The binder covers an exposed strand of the target, along with the neighbouring helices and loops. This surface offers backbone groups for strand pairing, aromatic side chains to pack against, and charges of both signs. The target is a DUF5615 domain-containing protein from Rubidibacter lacunae, and the binder is a 69-residue miniprotein.

Target sequence: MLRSTPAPILVPEATESLKLLLDENLSPNIAQTLCEEDLVDAVSIRNRGHCGRSDREVWALAYKEDRILVTANVKDFEAIARASEVHGGLILLLDADLRRSEQLESLRMAIPLVQRELAEGRGMINRALYFGWRSGVQYFWEIPREQAIDEFA

Starting design, the first lead: QIIEVRFRLGRYNVVIVAENLDAFEAALLSALERAEEREGISEEEAEELLEEGLEEAEEFAEELEEAAQ

Every structure and binding effect here is inferred by computation, not observed.

At the start, the binder's second strand pairs with target Q138 and F140, while its first helix lies over target V137, Y139 and W141. Throughout, residues numbered up to 69 are the binder's, and higher numbers are the target's.

## Step 1

Q: Can a variant with V to I at position 15 and E to K at 39 out-bind the current lead?

A: No, it is predicted to fall far short, with no reliable pose. In the lead, V15 pairs with the backbone of target F140, and E39 rests on W141. Either the added bulk or the reversed charge could be responsible.

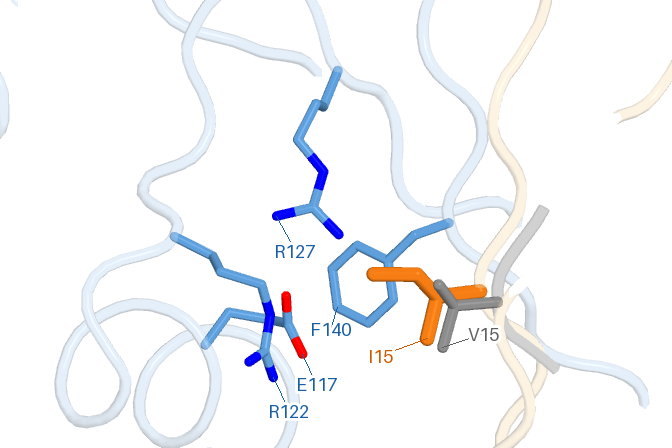
V to I at binder position 15 near target E117 and F140, with the old side chain gray, the new orange and target residues blue. The close-ups each come from a single predicted structure, whose polar contacts are dashed; the text follows the consensus of the predictions, so the two can differ.

## Step 2

Q: Which way does affinity shift with V to I at position 17, A to L at 27 and E to G at 39?

A: Sharply downward, the prediction says, and no dependable complex emerges. V17 pairs with target Q138 and A27 sits against V137, so larger side chains may crowd the strand. Glycine may also weaken the binder's helix.

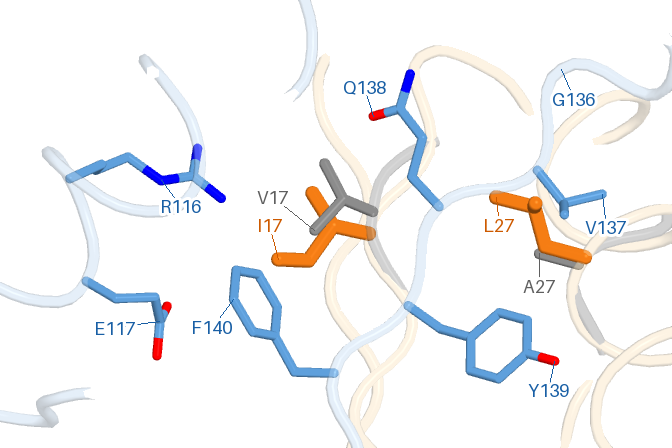
V to I at 17 and A to L at 27, laid onto the earlier pose near target V137, Q138 and F140.

## Step 3

Q: Which binds more tightly, the current lead or a variant with I to V at position 2, N to Q at 13 and V to Y at 17?

A: The lead is predicted to. Y17 keeps the strand pairing, reaches target L113 and R116, and hydrogen-bonds to E117. Positions 2 and 13 contribute little before or after, so the contacts leave this loss unexplained.

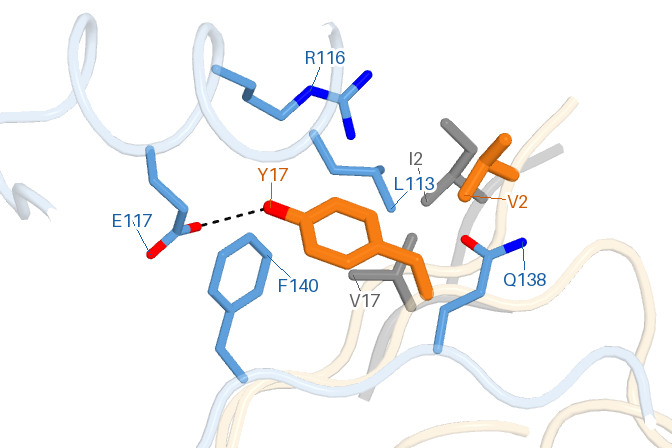
V to Y at 17 and I to V at 2, near target L113, R116 and E117.

## Step 4

Q: Can V to R at position 15, A to S at 27 and A to V at 31 beat the current lead?

A: Yes, binding is predicted to improve, and all three edits carry forward. R15 keeps the backbone bond to target F140 and adds a salt bridge to E117, despite the positive R122 and R127 nearby. On the helix, S27 hydrogen-bonds to the Q138 backbone, and V31 spans Y139 and W141, where alanine met only Y139. Any of these could help.

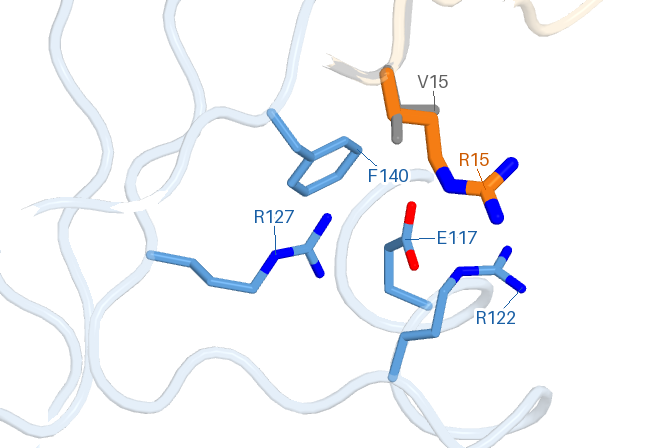
V to R at 15, among target E117, R122, R127 and F140.

## Step 5

Q: Where does affinity go with Y to I at position 12, V to F at 14 and S to D at 27?

A: It likely drops steeply, and the pose becomes uncertain. Y12 and V14 both lie on target W141, where a new shape may not fit. Aspartate also lacks the hydroxyl with which S27 can donate a hydrogen bond to the Q138 backbone.

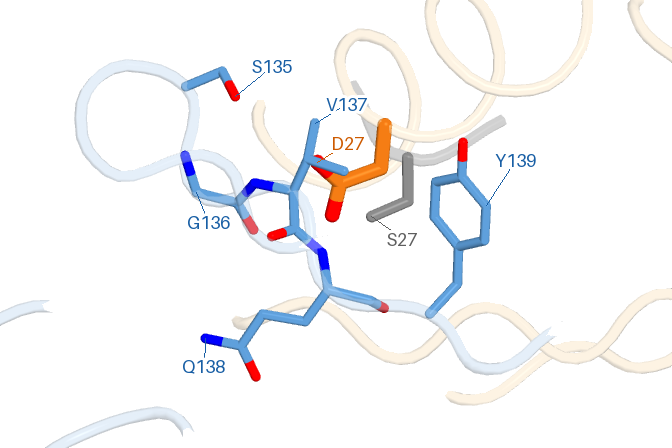
S to D at 27, laid onto the earlier pose beside target V137 and Q138.

## Step 6

Q: Which holds the target more tightly, the current lead or a variant with I to M at position 2 and Y to S at 12?

A: The variant, by prediction, and it becomes the lead. Y12 lay against target W141 and R145, whereas the small S12 hydrogen-bonds to W141 and nestles against E142 and P144. M2 only grazes the target, which suggests, without proving, that serine matters more.

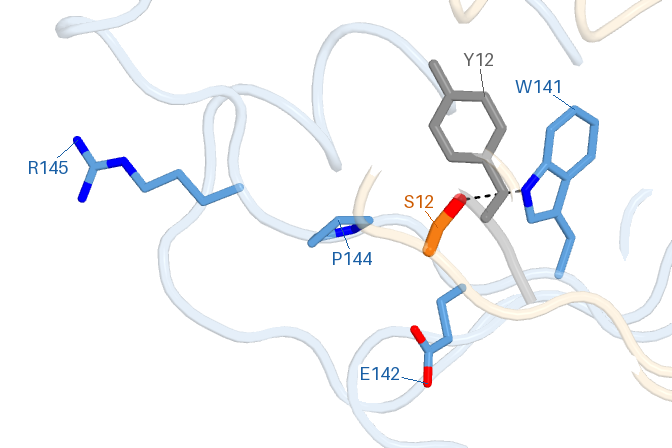
Y to S at 12, beside target W141, E142, P144 and R145.

## Step 7

Q: Can R to Y at position 11, S to R at 12 and R to A at 34 out-bind the current lead?

A: No, predicted binding weakens. Loop position 11 loses its hydrogen bond to the target R145 backbone. R12 trades the bond to W141 for one to the E142 backbone and brings positive charge near R82. A34 gives up a salt bridge to E78 and packing on Y130.

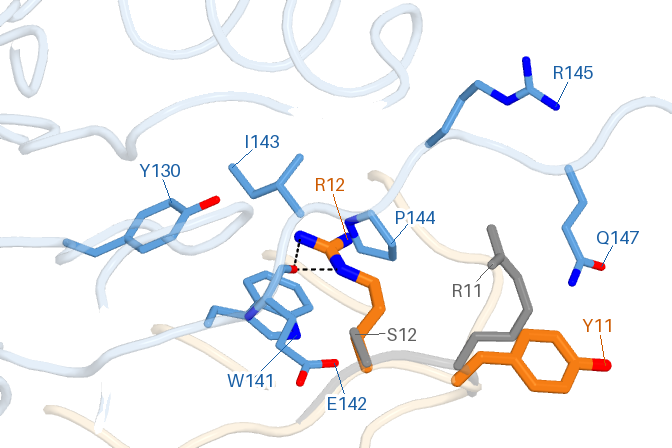
S to R at 12 and R to Y at 11, near target W141, E142 and R145.

## Step 8

Q: How does affinity move with V to I at position 14, A to L at 18 and R to K at 38?

A: Far downward in the prediction, with no trustworthy pose. V14 sits on target W141, and A18 skims Q138, so both may lack room to grow. R38 hydrogen-bonds to Y130 and the E142 backbone, a spread that lysine's single amine may struggle to match.

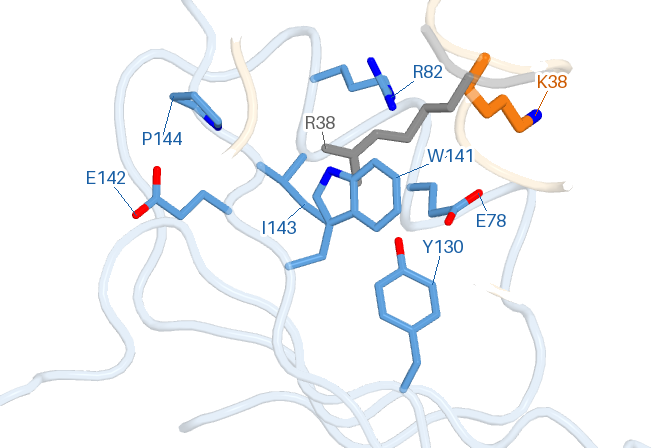
R to K at 38, near target Y130, W141 and E142.

## Step 9

Q: Which is the tighter binder, the current lead or a variant with L to V at position 9, A to N at 23 and S to D at 30?

A: The variant is expected to be, and it takes over as lead. N23 gains contact with target G136, while V9 lets go of W141. D30 keeps serine's packing on V137 and Y139 and its hydrogen bond to Y139, which a carboxylate may accept more strongly. V17 also regains the Q138 pairing that lapsed in step 6.

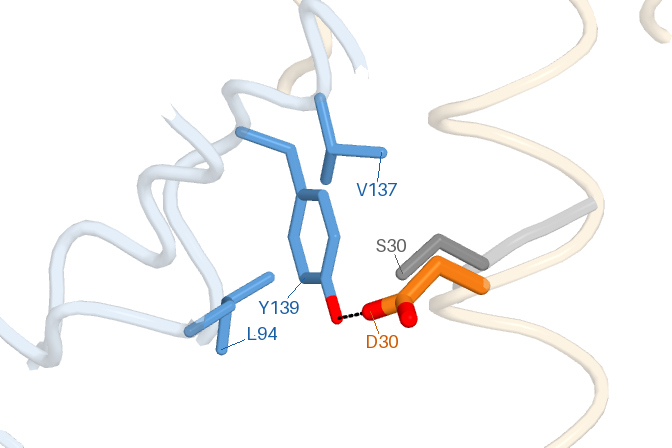
S to D at 30, beside target V137 and Y139.

## Step 10

Q: Can R to Q at position 11, D to E at 30 and R to K at 38 outdo the current lead?

A: No, it falls short in the prediction. The longer E30 still bonds to target Y139 but leaves V137. K38 loses arginine's packing on W141 and its bond to the E142 backbone, while position 11 stays peripheral. New salt bridges, from binder R34 to E78 and binder E39 to R82, apparently do not compensate.

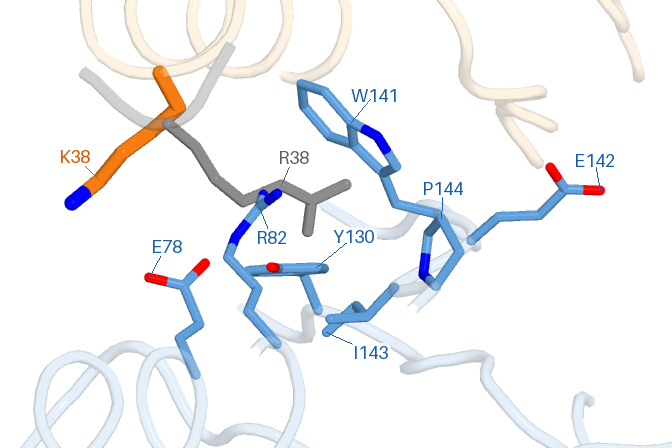
R to K at 38, near target R82, W141 and E142.

## Step 11

Q: Which way does affinity shift with R to H at position 15, S to L at 27 and R to D at 38?

A: It likely falls a long way, and no convincing complex forms. Histidine, shorter and mostly neutral, is a poor substitute for R15 in the salt bridge to target E117. Leucine cannot make serine's bond to Q138, and aspartate is unlikely to reproduce the reach of R38.

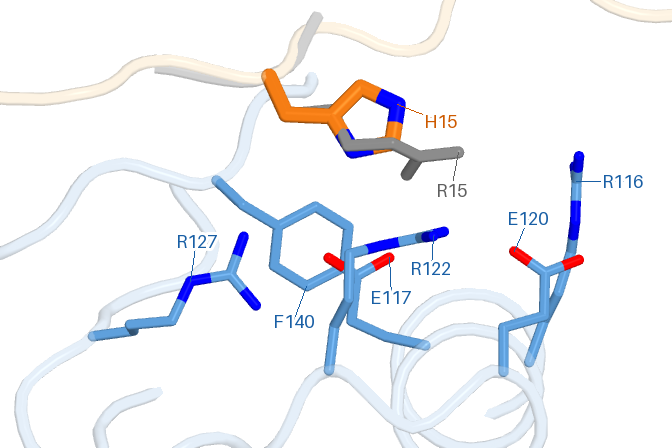
R to H at 15, laid onto the earlier pose near target E117 and R122.

## Step 12

Q: Which binds more tightly, the current lead or a variant with R to Q at position 15, A to R at 18 and N to Q at 23?

A: The lead, by a wide predicted margin, as the variant has no credible pose. Glutamine removes the charge that pairs with target E117, and the other edits add length beside Q138 and G136. Their effects cannot be separated.

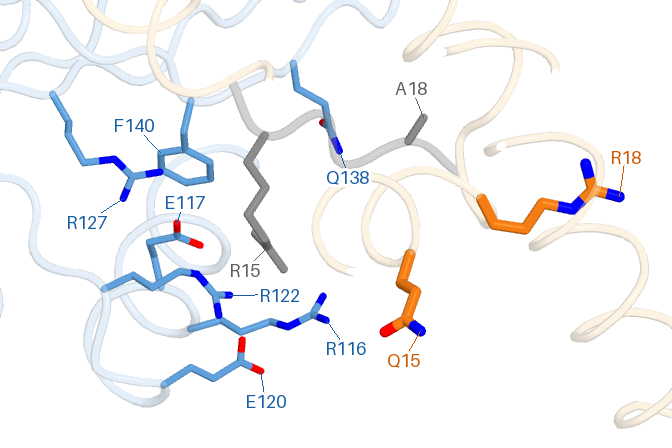
R to Q at 15 and A to R at 18, laid onto the earlier pose near target E117 and Q138.

## Step 13

Q: Can R to G at position 11, A to K at 18 and E to M at 39 beat the current lead?

A: No, it is predicted to bind less well. G11 drops a faint contact, K18 bonds to the target G136 backbone, and M39 settles on W141. But binder E4 loses its salt bridge to R116, and V17 its pairing with Q138, which may outweigh the gains.

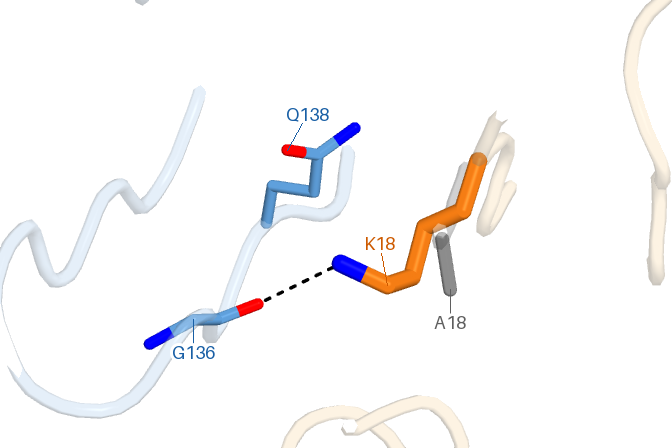
A to K at 18, beside target G136 and Q138.

## Step 14

Q: Where does affinity go with V to A at position 14 and A to S at 35?

A: Steeply downward, by prediction, with the pose in doubt. V14 lies against target Y139 and W141, and A35 against W141. Trimming one and making the other polar probably weakens the nonpolar cover over these rings.

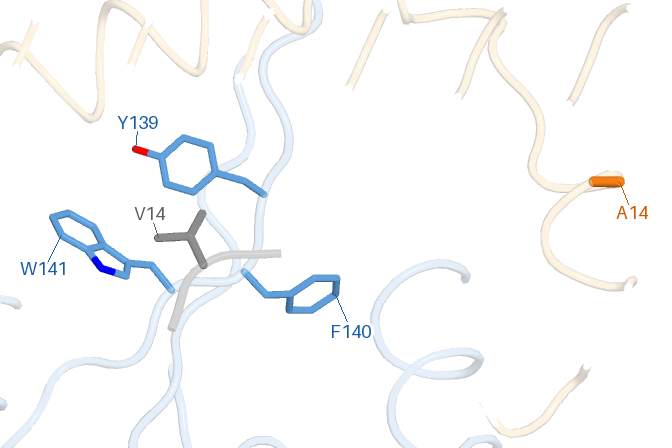
V to A at 14, laid onto the earlier pose near target Y139 and W141.

## Step 15

Q: Which binds more tightly, the current lead or a variant with R to L at position 11, A to L at 35 and R to K at 38?

A: The lead is expected to. L11 finds target E151, and L35 meets W141 as alanine did. K38 again loses W141 and the E142 backbone, a possible cause, though lysine is never tried alone.

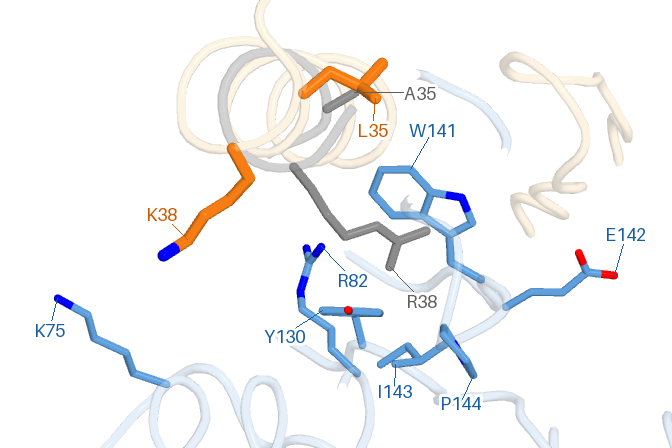
R to K at 38 and A to L at 35, near target R82, W141 and E142.

## Step 16

Q: Can R to G at position 11, E to K at 37 and R to N at 38 out-bind the current lead?

A: No, it roughly ties in the prediction, and the lead stays. Positions 11 and 37 have little contact before or after. N38 gives up target W141 and E142, but binder V9 and E39 now touch W141, and E39 bridges to R82. These may offset the loss, so R38 appears replaceable.

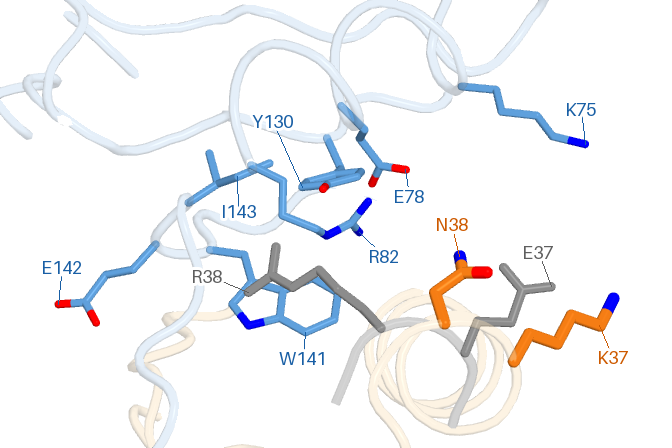
R to N at 38 and E to K at 37, near target K75, R82 and W141.

## What this target wants

The best design comes from step 9 and also carries the edits of steps 4 and 6. It is predicted to bind far better than the start, in a confidently modelled pose.

Final design: QMIEVRFRVGRSNVRIVAENLDNFEASLLDVLERAEEREGISEEEAEELLEEGLEEAEEFAEELEEAAQ

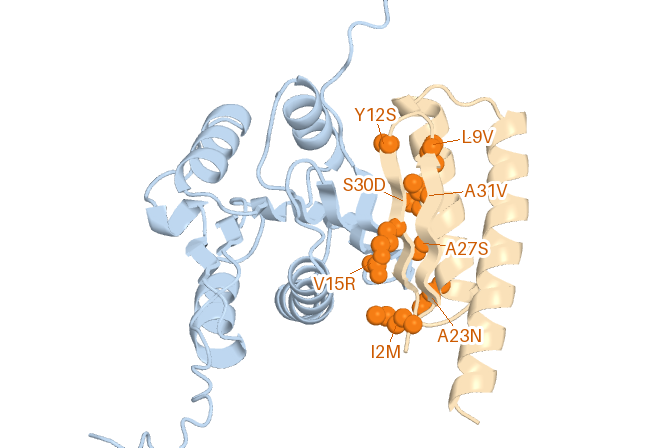
The final complex, with the target pale blue, the binder pale orange and side chains that differ from the start as orange spheres.

The predictions favor a binder strand that pairs through positions 13, 15 and 17 with target E142, F140 and Q138. Beside it, binder R15 and E4 supply opposite charges to target E117 and R116. Compact nonpolar residues, V14, V31 and A35, cover target W141, with both valines also on Y139. Short polar side chains suit the edges: S12 bonds to target W141, S27 to the Q138 backbone and D30 to Y139, while N23 touches G136. Binder R34 and R38 add further packing on W141.

The predictions argue against resizing V14, removing the charge at 15, placing leucine or aspartate at 27, or using lysine at 38. Because every edit comes with others, these preferences are inferences from combinations. Extra contacts alone do not guarantee better predicted binding.